# A nanobody against an HPt domain: review of the interface

The target was an HPt domain-containing protein from Rhodospirillales, or possibly one domain of it. Its binding site was mostly helical, with a short adjoining loop.

Target sequence: MDRDVSAIEAQIQAKLRDSFLASAQERLDLSINAFEEFVAERGEDALDAVARANHDLKGMGDSFGFPSITLIAMRIEEVLKSSPAGEPGPAQGLRECFQLMNSILAEGTDPGVEATAQQLG

Starting nanobody: QVQLQESGGGLVQPGGSLRLSCAASGFTVSDYAMGWFRQAPGKEREFVAASMSRFDIINYADSVKGRFTISTDNAKNTVYLQMNSLNSGDTAVYYCAALAFESLGGGVSPSDFYWGQGTQVTVSS

Co-folded model of the target and the binder:
């Protein structure tokens, strides 16, 4: 019985992690789609949607043991505050952040804040 | 000291309802993934429902979707499982469990699971 409980705990942890990853992916997809809508049509409401979804990801990352997600979300927040996000340079920076976050969620494990910080530059 | 105390189990007829409660002490339920699990005689313990209420994330086993509802009262530091349309397949000992959120992101990190003592639910015709 106690041995079976340990195996069940691992299965449950994996199921809960999958639930978190699905929720985080949904917010990342919203952020990506809203950003590309902004690039196409320059709507300020689209940038607000990016900021709201990203704010959730920032809080979720640290809370669920994915500090790299929080670190990337902080970089996204910096770019949105300090740059005209639709210009090619800032837009490229945001797309690189989205790609990196997407890869972390697809792997389902956090590569570590030091490795992530190096990739963000 | 972390403690989980289930209550609300009992004997119920098929089609009936029960509400289970899990009172938590030693931690704040909104900082944890809170879940309900069950173990029928001769079977492995299985997942029923989980709530990560701080982020409004709820998950159910397929066998209970639409019939069971997990909810949280943060003021009482208590998690509930409302069980409707009960059938004989729901007969089991029901356990409340808690897992710290940060345990989800560390790969194969050691489990910080906490379990209650369980409450018996019996559905008899």
């Amino acid at each position: 019985m106690d041995r079976d409980v340990s195996a069940i705990e691992a299965q449950i942890q994996a199921k809960l992690r999958d639930s978190f990853l699905a929720s985080a992916q949904e917010r990342l997809d919203l952020s990506i789609n809203a950003f590309e809508e902004f690039v196409a049509e320059r709507g300020e409401d689209a940038l607000d949607a990016v900021a709201r979804a990203n704010h959730d990801l920032k809080g979720m990352g640290d809370s669920f043991g994915f500090p790299s997600i929080t670190l990337i979300a902080m970089r996204i927040e910096e770019v949105l505050k300090s740059s005209p996000a639709g210009e090619p340079g800032p837009a490229q920076g945001l797309r690189e952040c989205f790609q990196l976050m997407n890869s972390i969620l697809a792997e389902g494990t956090d590569p570590g804040v030091e490795a992530t910080a190096q990739q963000l530059g | 000291q972390v403690q989980l105390q289930e209550s609300g189990g009992g004997l119920v007829q098929p089609g009936g309802s029960l509400r289970l409660s899990c009172a938590a002490s030693g931690f704040t339920v909104s900082d944890y993934a809170m879940g309900w699990f069950r173990q029928a005689p001769g079977k492995e313990r299985e997942f029923v429902a989980a709530s990560m209420s701080r982020f409004d994330i709820i998950n159910y086993a397929d066998s209970v979707k639409g019939r069971f509802t997990i909810s949280t009262d943060n003021a009482k530091n208590t998690v509930y499982l409302q069980m409707n349309s009960l059938n004989s397949g729901d007969t089991a000992v029901y356990y409340c469990a808690a897992l710290a959120f940060e345990s989800l992101g560390g790969g194969v990190s050691p489990s910080d699971f906490y379990w209650g003592q369980g409450t018996q639910v019996t559905v008899s015709s």

Numbering is sequential along each chain and follows no antibody scheme. All structures came from a model, and effects on binding were predicted from them rather than measured.

Initially, the binder's framework lay against target I8, E9, I12 and K15, while CDR2 covered target G59, M60, S63 and F64. CDR3 bridged these patches, with L104 touching target L16 and F64. Each design was built on, and compared with, the working design, the best so far.

## The patch around target F64

In the first design, I57→F and G105→T appeared to compromise predicted binding. Binder I57 had rested on target S23, and G105 had formed a backbone hydrogen bond with target F64. The variant could not be placed reliably, leaving the cause unclear.

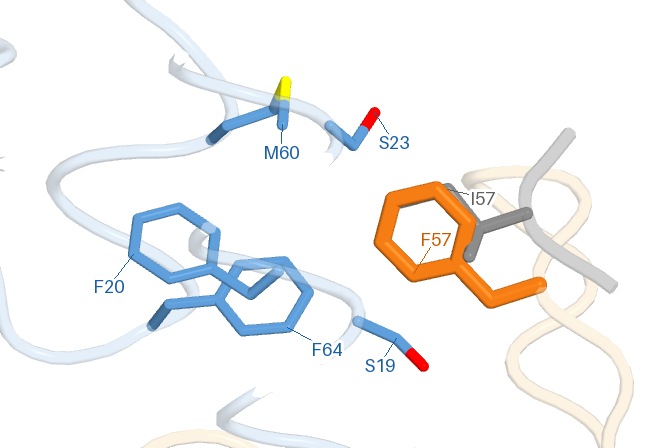
I57→F near target S19, S23 and F64, with the old side chain gray, the new one orange and target residues blue. Only one of the repeated predictions is pictured each time, with dashes for its possible hydrogen bonds; a bond that most other predictions lack is treated as absent in the text.

With F55→W, E102→K and V108→F, the binder's modelled hold tightened, and all three were carried forward. Binder F108 reached target E9 and Q13, where valine had made no lasting contact, so added reach may have helped. W55 and K102 preserved their predecessors' contacts.

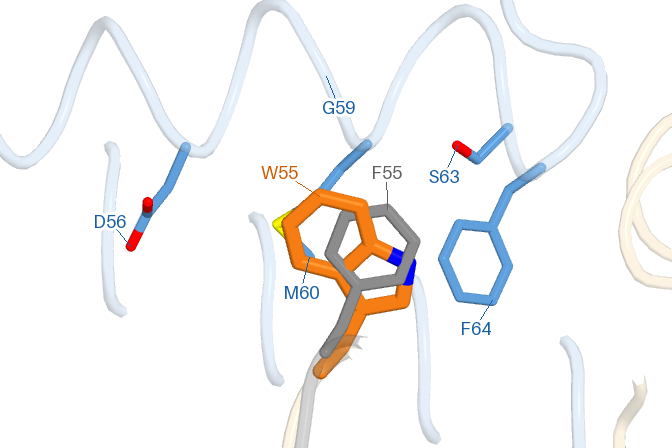
F55→W beside target G59, M60, S63 and F64.

F101→W with G105→L was a predicted regression from the working design. Binder L105 touched target G65 but lacked glycine's bond to F64, and both W101 and K102 lost contact with target S63. The extra bulk may have disturbed the close approach of the two backbones.

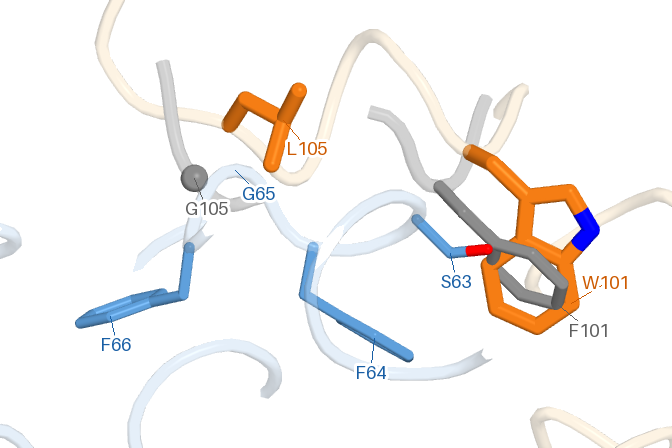
G105→L and F101→W along target S63 to F66.

W55→F, K102→E, S103→A and F108→I together appeared neutral in the predictions and were not kept. The binder's backbone bonds at 102 and 103 survived the new side chains, while I108 touched target V5 and Q13. Since two earlier changes were undone without net cost, a larger hydrophobic residue at 108 may have supplied the earlier gain, though no design isolated it.

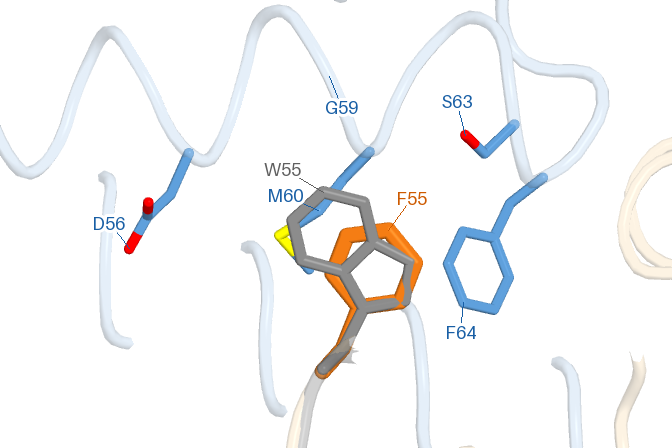
W55→F facing target M60, S63 and F64.

With A33→I and G105→S, the computed hold was essentially unchanged, and the working design stood. In a shifted pose, binder I33 packed against target L16, while positions 102 and 105 lost their backbone bonds. Better hydrophobic contact may have offset those losses.

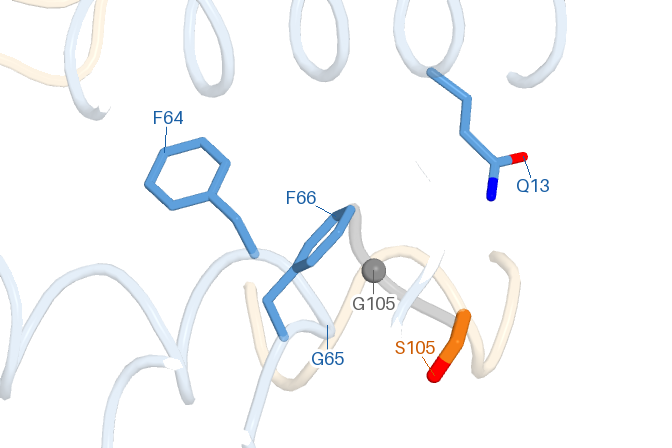
G105→S near target Q13, F64 and G65.

## CDR2 and CDR3 between target L16 and S63

R54→Y, S103→T, G105→Q and F113→A amounted to a large predicted regression. No dependable pose emerged to explain it. Alanine removed the binder ring that had initially covered target E9 and I12, but any of the changes could have contributed.

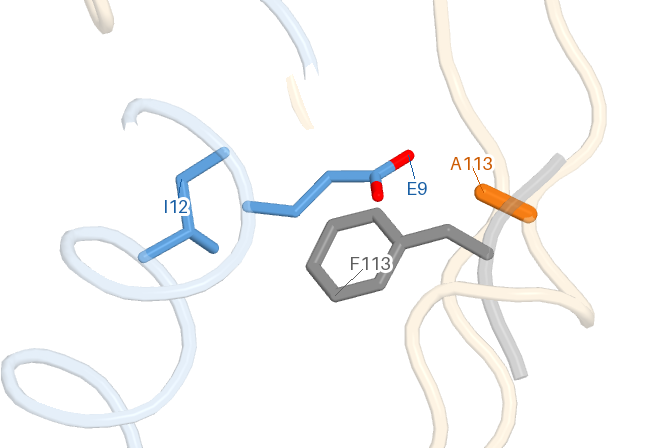
F113→A opposite target E9 and I12.

R54→F and L104→Y appeared to compromise predicted binding severely. Binder R54 had only grazed target S63, whereas L104 had nestled among target Q13, L16 and F64. Tyrosine may have been too large there, although the variant's placement was too uncertain to tell.

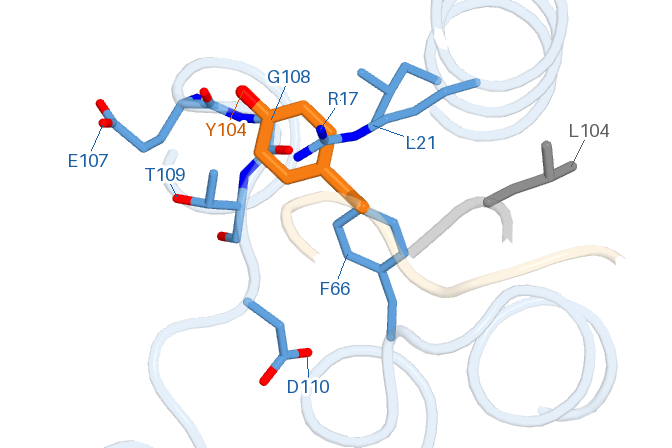
L104→Y laid onto the earlier design's pose, near target R17, L21 and F66.

With F101→R, S103→G, G105→F and G106→A, the modelled hold loosened. Binder F105 found target Q13, L16 and F64, but positions 101, 103 and 106 disengaged, and L104 left target L16. The new ring apparently did not repay the lost packing and backbone bonds.

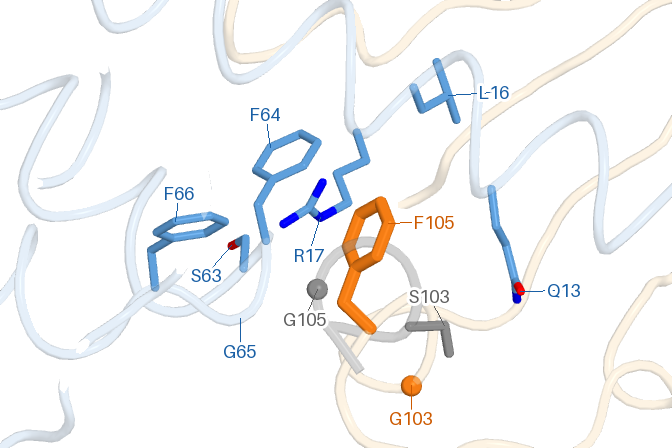
G105→F and S103→G among target Q13, L16, R17 and F64.

R54→K with F101→M was a large predicted improvement and became the working design. Binder K54 still only brushed target S63, M101 lay against target F64, and binder W55 gained a hydrogen bond to S63. Flexible methionine may have let the loops settle, but these small differences did not explain so large a gain.

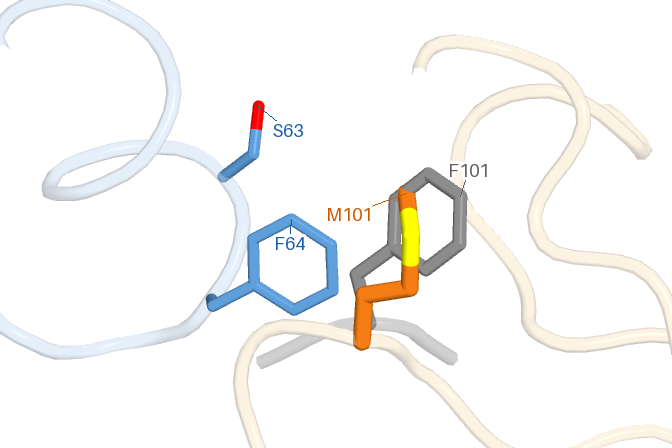
F101→M beside target S63 and F64.

## The helical face from target E9 to S19

A33→V, G106→A, G107→N and P110→Y appeared to boost predicted binding, and all were adopted. Binder V33 packed against target L16, A106 made a backbone hydrogen bond to target R17, and Y110 added packing and a backbone bond at target E9. N107 made only glancing contact. These gains along the helix plausibly outweighed losses that included binder S103's bond to target Q13.

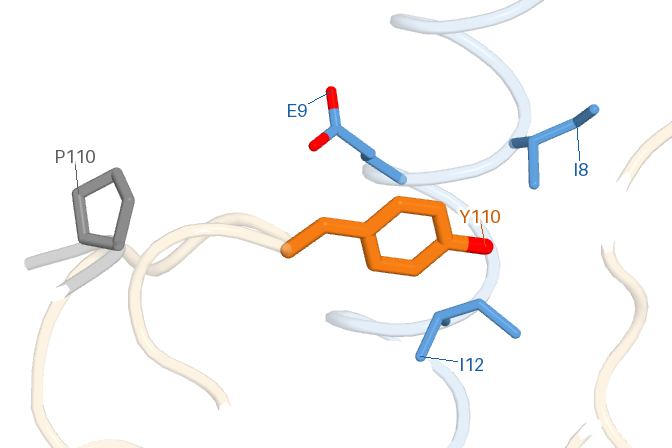
P110→Y near target I8, E9 and I12, with the old binder laid onto the new pose.

With L104→I, N107→L, F108→L and Y110→P, the computed hold loosened sharply. Binder I104 retained leucine's contacts, but position 108 let go of target Q13 and L16, and position 110 of target E9. Losing both aromatic side chains seemed the likelier cause.

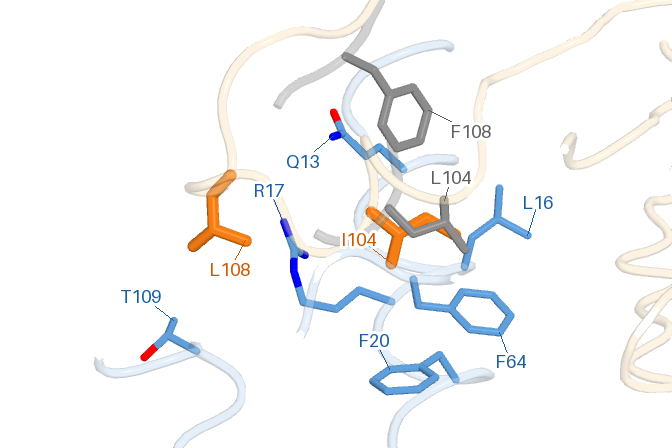
L104→I and F108→L near target Q13, L16, R17 and F64.

A50→F, M101→W and G105→V marked a steep predicted regression. Binder F50 gained packing on target K15, L16 and S19, but W101 left target F64, and V105 lacked glycine's bond to it. Bulk at 101 and 105 again seemed a poor fit for this turn.

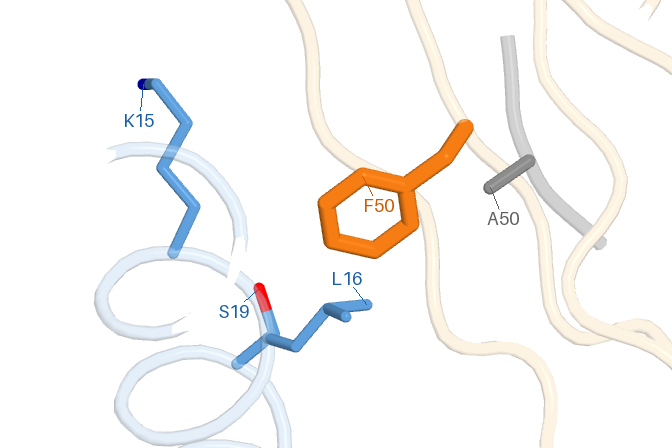
A50→F against target K15, L16 and S19.

## The far end of CDR3 and target Q13

M101→R, N107→Y, F108→Y and S109→D appeared to weaken predicted binding greatly. The pose moved, binder R101 made no stable contact, and Y108 kept target Q13 but lost L16. Arginine had disengaged at 101 before, suggesting that its charge suited the nonpolar ring of target F64 poorly.

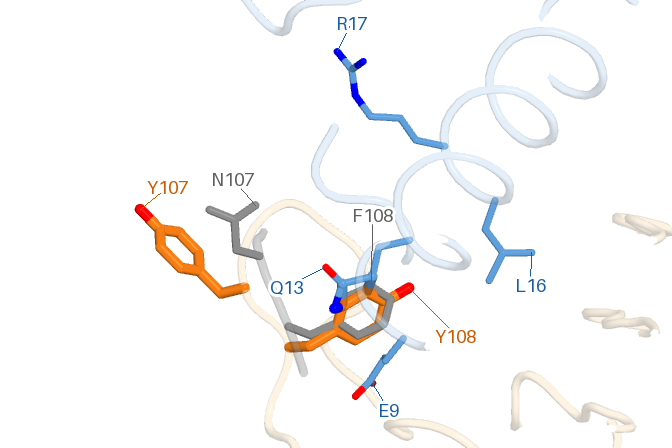
F108→Y and N107→Y near target Q13, L16 and R17.

With A106→G, N107→Q and F113→Y, the modelled hold became much looser. The backbone bond from binder position 106 switched from target R17 to Q13, and the repositioned binder lost contacts at E44, M52 and W55. Glycine's flexibility may have unsettled the loop, though its effect was not isolated.

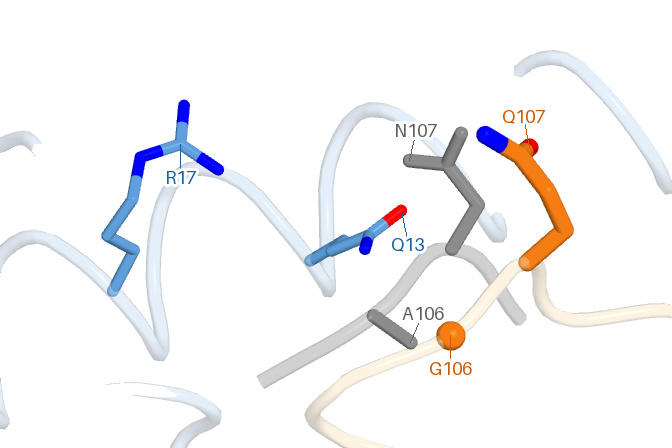
A106→G and N107→Q beside target Q13 and R17.

A50→Y, N107→A, F108→Y and F113→W were a predicted step back from the working design. Binder Y50 hydrogen-bonded to target S19 and the backbone of K15 and L16, Y108 kept phenylalanine's contacts, and W113 met target I12. Binder E44, W55 and I57 each lost an interaction, but the contacts alone did not account for the decline.

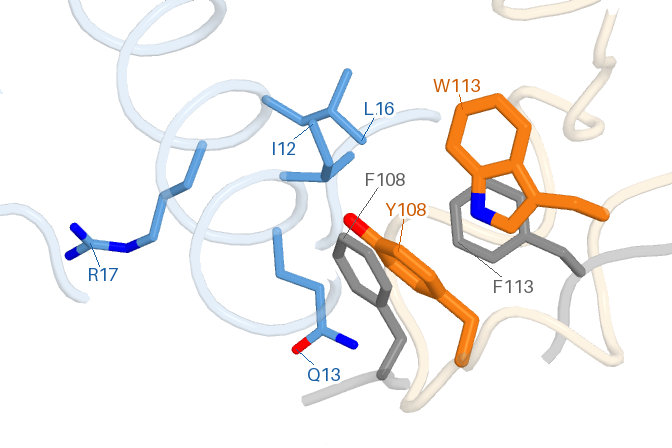
F108→Y and F113→W along target I12, Q13, L16 and R17.

## The whole interface

The best design overall carried A33→V, R54→K, F55→W, F101→M, E102→K, G106→A, G107→N, V108→F and P110→Y. Its predicted binding was far better than the starting nanobody's, and its interface was modelled with confidence.

Final sequence: QVQLQESGGGLVQPGGSLRLSCAASGFTVSDYVMGWFRQAPGKEREFVAASMSKWDIINYADSVKGRFTISTDNAKNTVYLQMNSLNSGDTAVYYCAALAMKSLGANFSYSDFYWGQGTQVTVSS

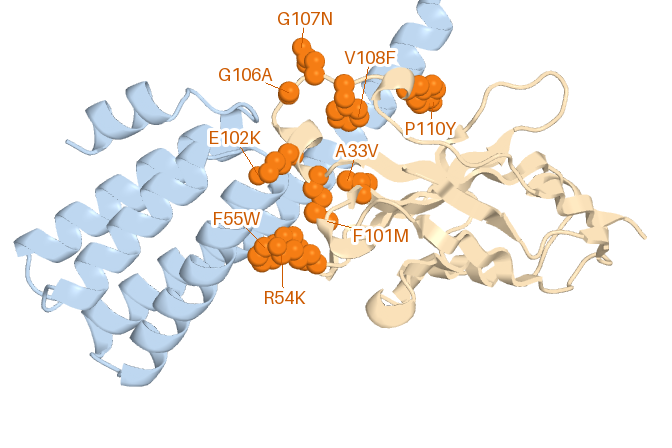
The final complex, with the target pale blue, the binder pale orange and side chains that differ from the start as orange spheres.

The predictions favored hydrophobic cover over target L16 and F64, supplied by binder V33, M52, W55, M101 and L104. They preferred methionine at 101, tested only alongside lysine at 54, and accepted either phenylalanine or tryptophan at 55. Along the helix, they favored aromatic binder residues at 108 and 110, facing target Q13 and E9, while framework F37 and F47 covered target I12. A compact CDR3 turn completed the fit, with binder K102, G105 and A106 making backbone bonds to target S63, F64 and R17.

Because changes always came in groups, the cautions remain inferences. The predictions argued against anything larger than serine at binder position 105, tryptophan or arginine at 101, aromatic residues at 50 or 54, and replacing L104 or F113. Above all, they discouraged adding bulk at the expense of existing contacts around target L16, S63 and F64.